# Designing a minibinder for a DUF4442 protein

The target is a DUF4442 domain-containing protein from a Xanthomonadales bacterium.

Target sequence: MSQNSESPGEKILATWKKLKDKPFGKYMFSRGVGKMAPYTGSIKALFTDLRPGYCRAFLKERKANKNHLNSIHAIALVNFGEVTSGLAVLSGMPSQVRGIVTQLEMEYIKKAKGNLTAECICDIPQVTDKLNYIVTTTIKDSSAEVVAIGTFHWLLSVRET

Starting binder: MARPRLKVRYLDAVAAFLSDPDKEILAEATVTDADGKVRTRTFRTSPRDKKSQEELAELAQPI

Folding the sequences together gives this model.
């Protein structure tokens, strides 16, 4: 799964707040996120905005992310949408709440060419034991046209103390 | 004309997540291409490592 059981949302947000206004701080934060989820690190997304229930990310067009049709690979879009949804959801969670994606759906609307932006907006629910929480990430090109929509089913669970 | 779609469902992920994040689990991936043709593949992965990216990339190649 993309998130491990020790990825506390309060720590994620605190790290973002420390780094976001420093030179290269968003880049350093983004590389740190990539190390926590190795498949996420392979796409090298840049997180530009983060707060509880919201994440915005940027994906530069790179040869490593492209398919044989010179568009950004369908699975790179999965990874881009999933990590964006994870940051939006988990940044609003207390540290005892852990999360894992149990199901996802992608809808591919147009060929993904050029640099992309992902955005996930969601409410922050109260988690008392377990919650299946479904959120959507929208991926747009530089013309603000939607290229893909990802729906991510997050299982949120309070870990035992 | 259908929009291409991918669905991935991680089977038994709840049990693995709660007990052993390195436990091998099954994933079921379904691709619908632009012609409406549907392909489904089951493959092994783990919650922490998702070594299945090559399997998904091959399945999703028509997209």
């Amino acid at each position: 799964m993309s998130q491990n059981s020790e990825s506390p949302g309060e720590k994620i947000l605190a790290t973002w707040k420390k780094l976001k206004d420093k030179p290269f701080g968003k880049y350093m934060f983004s590389r740190g996120v990539g190390k926590m989820a190795p498949y996420t690190g392979s796409i090298k997304a840049l997180f530009t905005d983060l707060r509880p229930g919201y994440c915005r990310a940027f994906l530069k067009e790179r040869k490593a992310n492209k398919n044989h049709l010179n568009s950004i690979h369908a699975i790179a879009l999965v990874n881009f949408g999933e990590v964006t949804s994870g940051l939006a959801v988990l940044s609003g969670m207390p540290s005892q709440v852990r999360g894992i994606v149990t199901q996802l759906e992608m809808e591919y609307i147009k060929k993904a060419k050029g640099n992309l932006t992902a955005e996930c907006i969601c409410d922050i629910p109260q988690v008392t034991d377990k919650l299946n929480y479904i959120v959507t990430t929208t991926i747009k090109d530089s013309s603000a046209e939607v290229v893909a929509i990802g729906t991510f089913h997050w299982l949120l669970s309070v870990r035992e103390t | 004309m259908a929009r291409p779609r991918l669905k991935v469902r991680y089977l038994d992920a709840v049990a693995a997540f709660l007990s052993d994040p390195d436990k091998e689990i099954l994933a079921e991936a379904t691709v619908t291409d632009a012609d409406g043709k549907v392909r489904t593949r089951t493959f092994r992965t783990s919650p922490r490592d998702k070594k299945s990216q090559e399997e998904l990339a091959e399945l999703a190649q028509p997209i």

All structures and binding outcomes here are computed predictions, not measurements.

## Trial 1

What does Pro47Thr/Ala60Tyr do to the starting binder, our baseline? Binder Pro47, in a loop, has no steady contact, while Ala60, in the second helix, rests on target Ile75.

The variant is predicted to bind worse and is dropped. It docks differently, with Thr47 against target Tyr39 and Ile75, and Tyr60 against target Tyr108. The ring may be too bulky for alanine's place, though neither swap is tested alone.

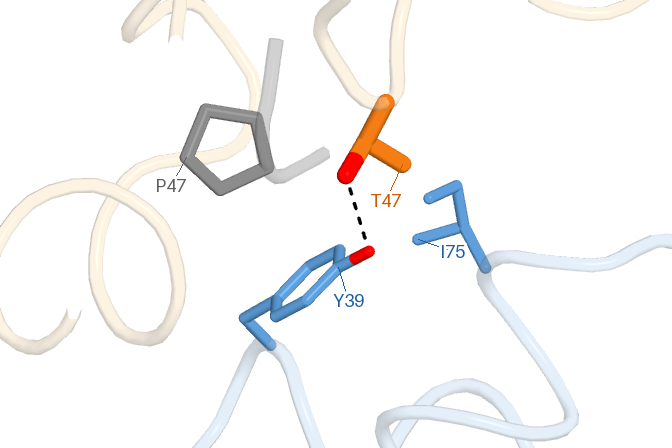
Pro47Thr near target Tyr39 and Ile75, with the old binder laid onto the new pose (old side chain gray, new orange, target residues blue). Only one of the repeated predictions is pictured each time, with dashes for its possible hydrogen bonds; a bond that most other predictions lack is treated as absent in the text.

## Trial 2

How does Ala15Pro fare? Binder Ala15 lies in the first helix, without lasting target contact.

Predicted binding is about the same, so the baseline stays. Pro15 makes no steady contact either, although binder Gln61 gains a hydrogen bond to target His68. Proline often disrupts helices but seems tolerated here.

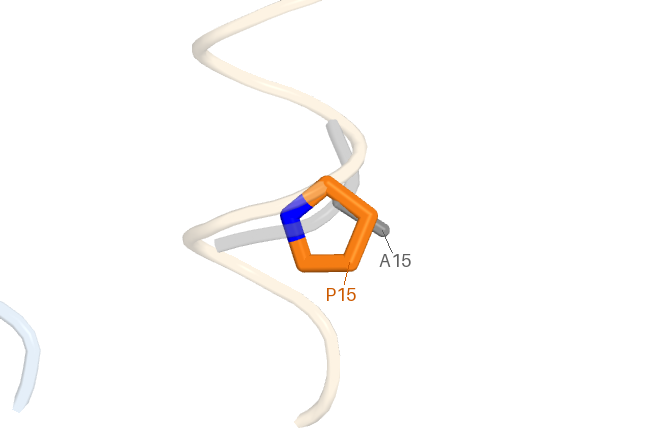
Ala15Pro, with no target residue close enough to draw.

## Trial 3

What follows from Tyr10Arg/Pro47Phe/Lys50Met/Ala57Lys? Binder Tyr10, on the first strand, lies against target Val101 and Thr102 and makes a backbone hydrogen bond with the latter. Pro47 has no steady partner, loop residue Lys50 leans on target Tyr39, and helical Ala57 grazes target Ile75.

This combination is predicted to bind far worse and is discarded. No reliable pose emerges, so the cause is unclear. Trading an aromatic ring for a charge where the two strands pair is one possibility.

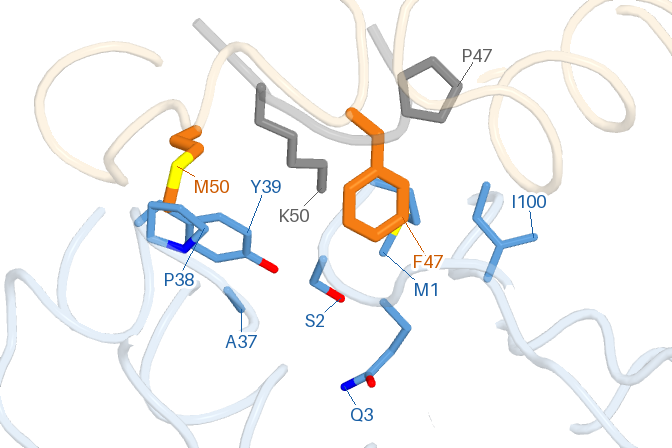
Pro47Phe and Lys50Met laid onto the earlier pose, near target residues including Pro38, Tyr39 and Ile100.

## Trial 4

What is the effect of Val8Ala? Binder Val8, on the first strand, meets target Leu104 through both backbone hydrogen bonding and side-chain packing.

The design is predicted to bind far worse, and valine stays. The model finds no convincing placement for the binder. Alanine has a weaker preference for strands and covers less surface, so it probably fails to support the pairing at target Leu104.

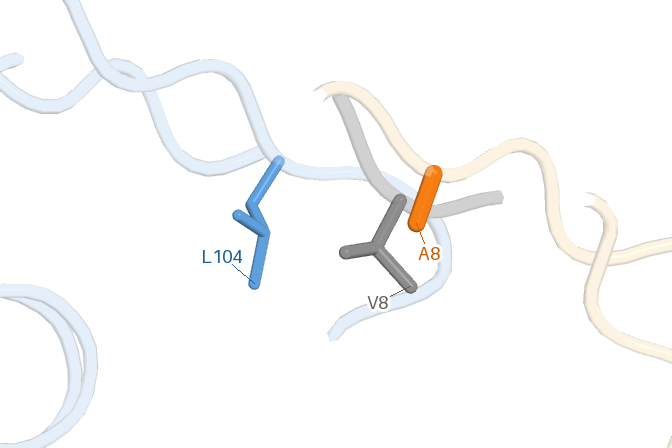
Val8Ala laid onto the earlier pose, beside target Leu104.

## Trial 5

How does Val8Ile/Val14Asp/Ser19Asp/Lys50Arg compare? Binder Val8 pairs with target Leu104, loop residue Val14 touches target Leu155, and Lys50 touches target Tyr39. Ser19, in the first helix, has no steady partner.

The variant is predicted to bind better and becomes the baseline. Ile8 keeps valine's contacts, while Asp14 and Asp19 form salt bridges with target Lys130 and Arg98, respectively. Arg50 has no steady contact, binder Arg5 loses its packing on target Glu107, and binder Phe17 leaves target Arg98 and Gly99. Charge pairing and a fuller side chain at position 8 may outweigh those losses, but no swap can be credited alone.

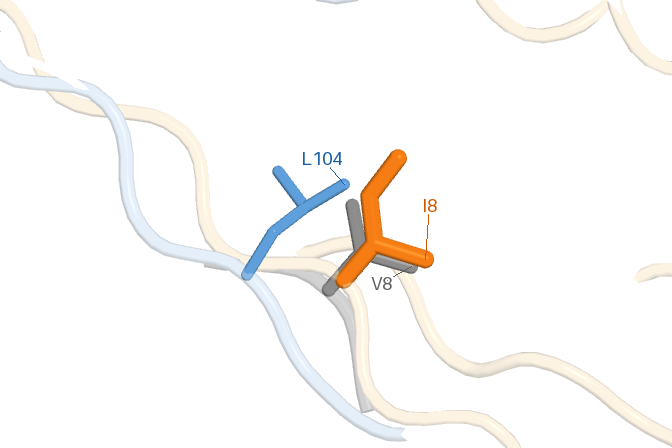
Val8Ile beside target Leu104.

## Trial 6

What happens with Arg5Ala/Leu6Glu/Arg9Gln/Gln53Met? On the binder's first strand, Arg5 brushes target Met106 to Tyr108, and Arg9 brushes target Thr102 and Gln103. Leu6 makes a backbone hydrogen bond with target Met106 and packs against Tyr108. Loop residue Gln53 touches target Tyr39.

This set is predicted to bind far worse and is left behind. There is no dependable pose to inspect. Glu6 would put a charge in hydrophobic surroundings, which may be costly, but the other swaps could also contribute.

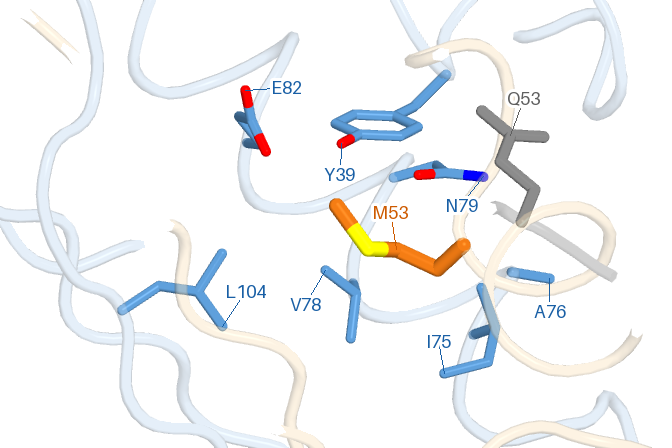
Gln53Met laid onto the earlier pose, near target residues including Tyr39, Ile75 and Glu82.

## Trial 7

What does Ala15Gly change? In this baseline, binder Ala15 only skims target Arg98, Ile100, Leu155 and Ser157.

The variant is predicted to bind about as well, and is not adopted. Gly15 just grazes target Lys130. Together with the proline result, this suggests that alanine's methyl group contributes little.

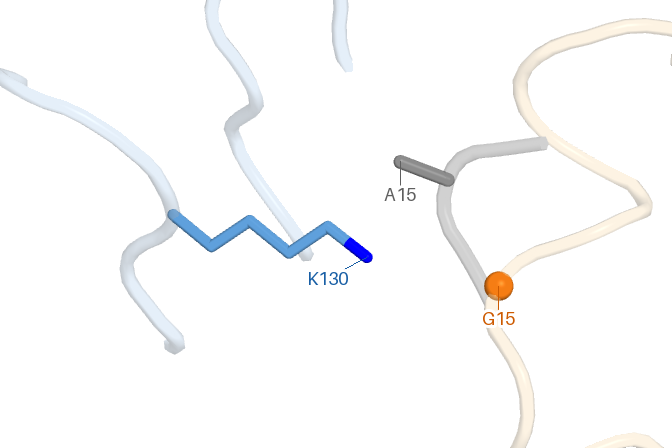
Ala15Gly near target Lys130, with the old binder laid onto the new pose.

## Trial 8

Where does Asp19Thr/Ala57Ile lead? Binder Asp19 forms a salt bridge with target Arg98, and Ala57 lightly touches target Ile75.

The pair is predicted to bind far worse, so the baseline holds. The binder takes a different pose, with Thr19 brushing target Tyr39 and Ile57 lacking steady contact. The lost charge pair, the added bulk in the second helix, or both could be responsible.

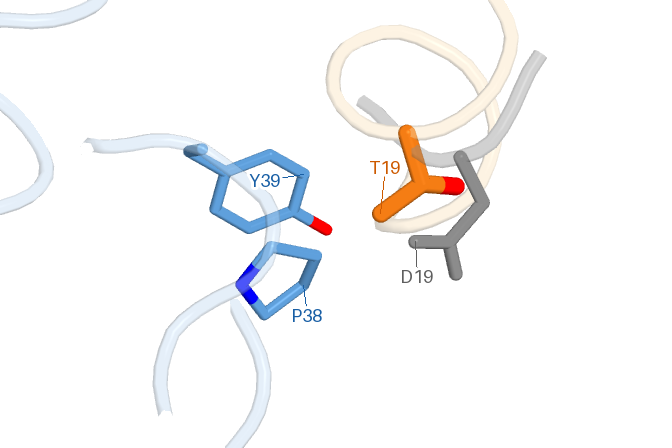
Asp19Thr near target Pro38 and Tyr39, with the old binder laid onto the new pose.

## Trial 9

How does the binder respond to Gln61Pro? Its Gln61, late in the second helix, has only slight contact with target His68.

Predicted binding is essentially unchanged, and glutamine stays. Pro61 settles against target Tyr108. Binder Arg5 and Ala15 gain packing on target Glu107 and Arg98, respectively, and binder Ile63 makes a backbone hydrogen bond to target Ser71. The contacts do not explain why these additions bring no benefit.

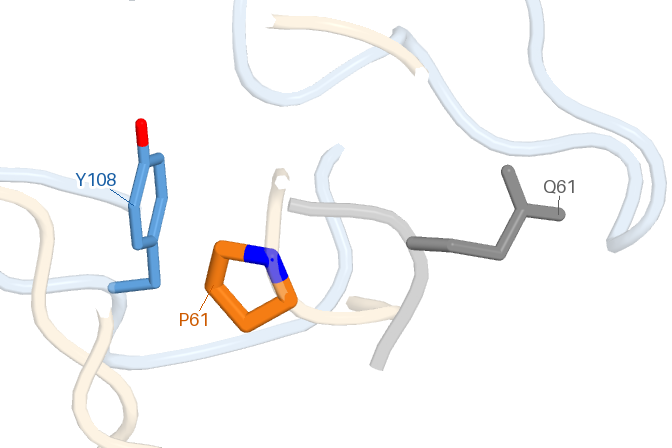
Gln61Pro beside target Tyr108, with the old binder laid onto the new pose.

## Trial 10

What comes of Leu18Phe/Gln53Glu? Binder Leu18, in the first helix, lies on target Gly99 and Ile100, while Gln53 meets target Tyr39.

The design is predicted to bind much as before and is not kept. Phe18 lies against target Arg98 and Ser157, Glu53 has no steady partner, and binder Arg5 regains target Glu107. The swaps may simply exchange contacts of similar worth.

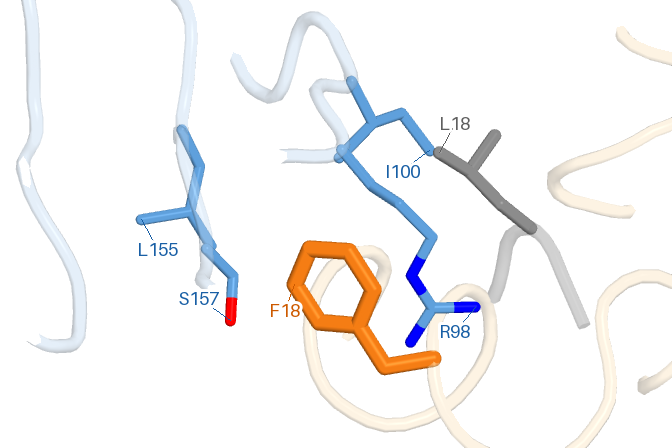
Leu18Phe near target Arg98, Ile100, Leu155 and Ser157, with the old binder laid onto the new pose.

## Trial 11

What does Lys51Phe do? Binder Lys51 sits in the loop before the second helix and has no steady target contact.

This single swap is predicted to bind better and gives the new baseline. Phe51 nestles among target Tyr39, Ile75, Val78, Asn79 and Glu82. Its ring probably fills a partly hydrophobic pocket that lysine leaves unused. Elsewhere, binder Gln53 loses target Tyr39, while Arg5 packs against target Glu107, Ala15 meets target Arg98, and Gln61 hydrogen-bonds to target His68.

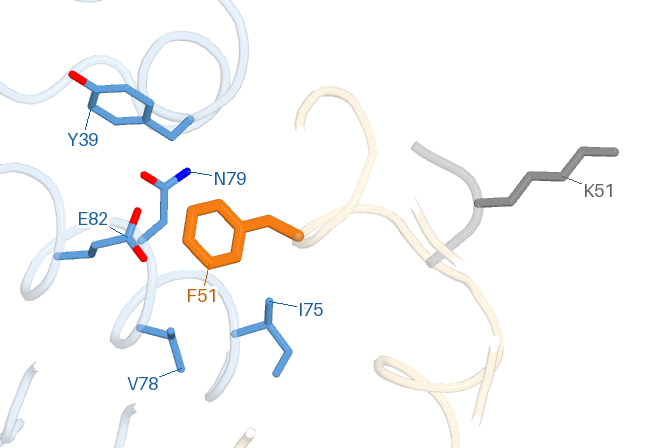
Lys51Phe among target Tyr39, Ile75, Val78, Asn79 and Glu82, with the old binder laid onto the new pose.

## Trial 12

What if Asp14Val/Asp19Ser restores two starting residues? The binder's aspartates pair with target Lys130 and Arg98, respectively.

The reversion is predicted to bind worse, so both aspartates stay. Val14 returns to target Leu155, and Ser19 has no steady partner. Binder Phe17 gains target Ile100, while Ala15 loses target Arg98. The salt bridges seem worth more than the replacement packing, although their separate shares are unknown.

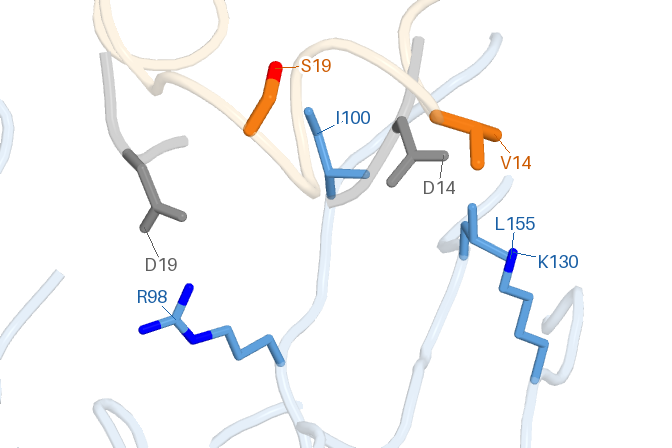
Asp14Val and Asp19Ser near target Arg98, Ile100, Lys130 and Leu155.

## Trial 13

How does Arg3Gln/Ile8Leu/Arg9Lys/Tyr10Phe fare? Binder Arg3, in the opening loop, packs against target Glu107 and Ile109 and forms a salt bridge with the glutamate. Ile8, Arg9 and Tyr10 lie along target Leu104, Gln103 and Thr102, respectively.

The prediction shows no real change in binding, and the baseline remains. Leu8 and Phe10 preserve the packing and backbone hydrogen bonds, while Gln3 and Lys9 make only light contact. Similar side chains apparently sustain the strand pairing, and the Arg3 salt bridge seems dispensable in this combination.

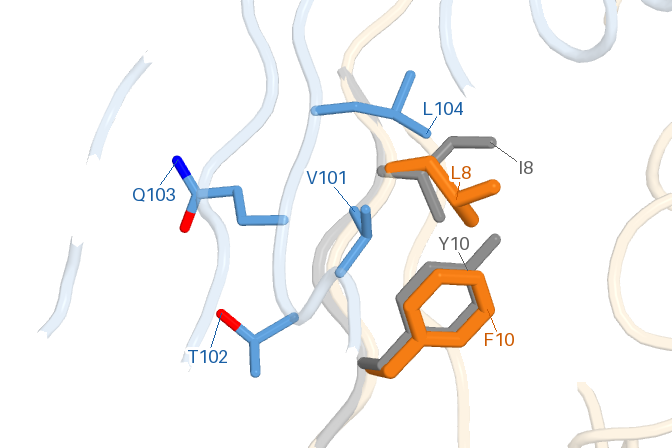
Ile8Leu and Tyr10Phe along target Val101, Thr102, Gln103 and Leu104.

## Trial 14

What is the result of Arg3Ile/Lys7Tyr/Ala13Leu/Ile63Glu? Binder Arg3 meets target Glu107 and Ile109, and strand residue Lys7 lies on target Gln103 and Glu105. Loop residue Ala13 touches target Thr102, and terminal Ile63 rests on target Ala74 and Tyr108.

The variant is predicted to bind far worse and is set aside. Ile3 keeps the packing without the salt bridge, Tyr7 hydrogen-bonds to target Gln103, and Leu13 adds target Ile100. Glu63 has no steady contact, and binder Arg9, Ala15 and Ala60 lose their packing. Removing a hydrophobic anchor at the binder's end may matter, as may removing positive charges near target glutamates.

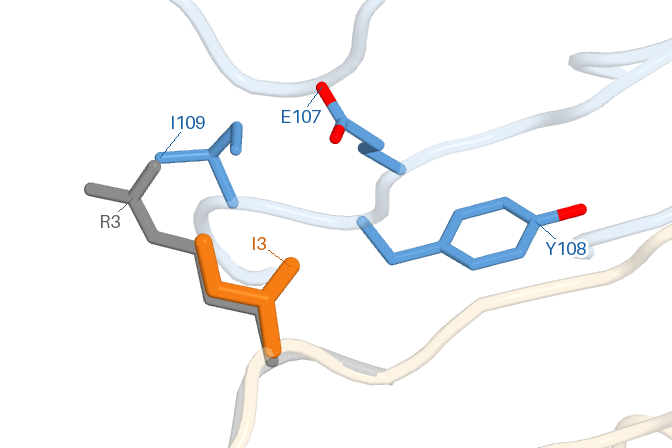
Arg3Ile beside target Glu107, Tyr108 and Ile109.

## Trial 15

What does Ala2Asp/Pro62Tyr bring? Binder Ala2 is in the opening loop and Pro62 ends the second helix, and neither has steady target contact.

The pair is predicted to bind better and is carried forward as the baseline. Neither new residue gains a steady partner, and binder Gln61 loses its hydrogen bond to target His68. The contacts do not explain the gain, which might come from the binder's own fold or charge.

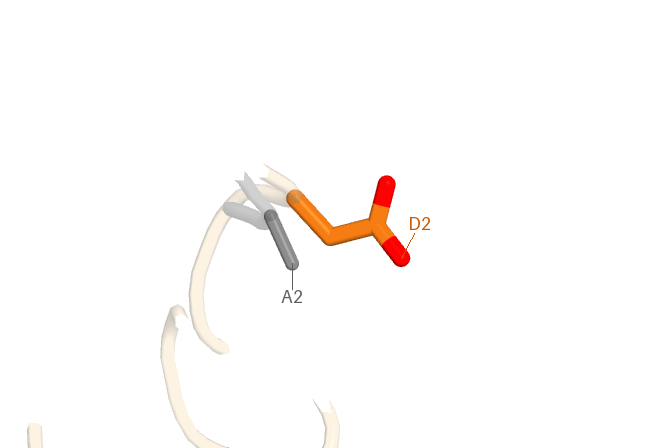
Ala2Asp, with no target residue close enough to draw.

## Trial 16

How does Leu6His/Ile8Leu/Ala15Val/Phe17Arg compare? Binder Leu6 and Ile8 make backbone hydrogen bonds with target Met106 and Leu104, and Ile8 also packs against its partner. In the first helix, Ala15 touches target Arg98 and Phe17 skims target Ile100.

These swaps are predicted to bind far worse and are not retained. The pose shifts, though His6 and Leu8 keep the backbone bonds. His6 touches target Tyr108, Val15 meets target Arg98 and Ser157, and Arg17 has no steady contact. Leu8 is tolerated in trial 13, so suspicion falls on the others, perhaps the polar replacements at 6 and 17.

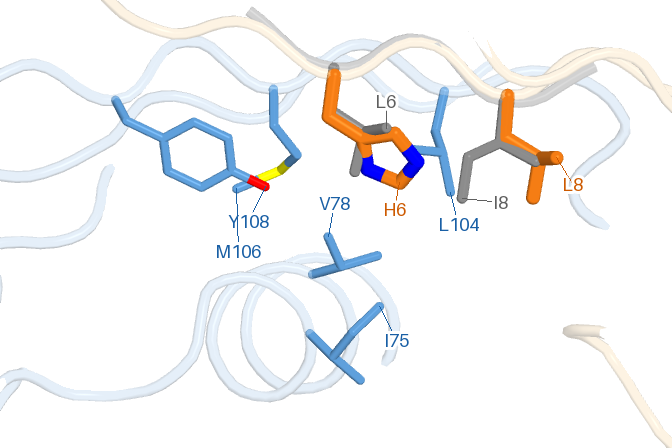
Leu6His and Ile8Leu near target Ile75, Val78, Leu104, Met106 and Tyr108.

## Trial 17

What happens with Ile8Thr/Phe51Tyr? Binder Ile8 pairs with target Leu104, and Phe51 occupies the pocket lined by target Tyr39, Ile75, Val78, Asn79 and Glu82.

The design is predicted to bind worse, leaving the baseline in place. Thr8 keeps isoleucine's contacts. Tyr51 hydrogen-bonds to target Glu82 and reaches Leu104 but leaves Ile75 and Asn79. Binder Ala13, Leu18 and Pro47 gain packing, while Asp14 loses its salt bridge to target Lys130. Each swap brings a hydroxyl into a rather hydrophobic site, which may cost more than the new bond repays.

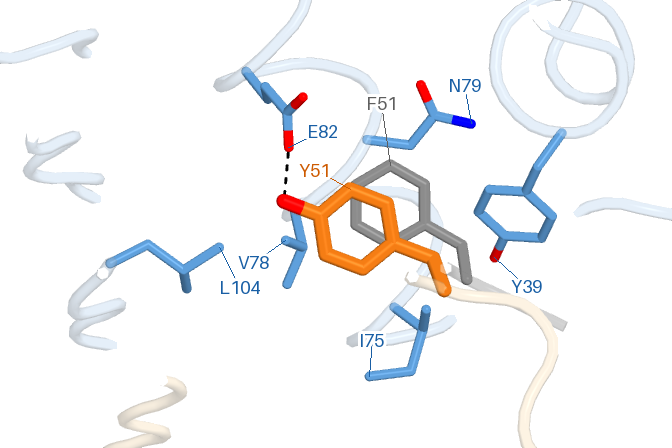
Phe51Tyr among target Tyr39, Ile75, Val78, Asn79, Glu82 and Leu104.

## The resulting binder

The best design comes from trial 15 and carries Ala2Asp/Val8Ile/Val14Asp/Ser19Asp/Lys50Arg/Lys51Phe/Pro62Tyr. It is predicted to bind far better than the starting binder, with a confidently modelled interface in which Arg50 also forms a salt bridge with target Glu82.

Final binder: MDRPRLKIRYLDADAAFLDDPDKEILAEATVTDADGKVRTRTFRTSPRDRFSQEELAELAQYI

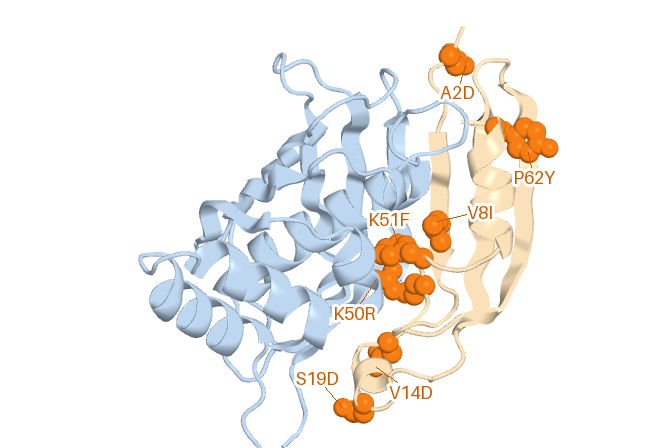
The final complex, with the target pale blue, the binder pale orange and side chains that differ from the start as orange spheres.

## What this target wants

The predictions favor a binder strand paired along the target's edge, with binder positions 4, 6, 8 and 10 making backbone hydrogen bonds to target Tyr108, Met106, Leu104 and Thr102. Position 8 suits a branched hydrophobic side chain such as isoleucine, and position 10 accepts tyrosine or phenylalanine.

They also favor phenylalanine at binder position 51, in the pocket by target Tyr39 and Ile75, and aspartates at 14 and 19, facing target Lys130 and Arg98. Binder Leu56, Ala60 and Ile63 add hydrophobic cover around target Ala74, Ile75 and Tyr108. Asp2 and Tyr62 are favored as a pair, for no evident reason at the interface.

The clearest thing to avoid is alanine at binder position 8. On weaker evidence, because the swaps come in groups, the predictions also disfavor polar or charged residues at 6, 8 and 63, arginine at 10 or 17, bulk at 57 or 60, and removing the aspartates at 14 and 19.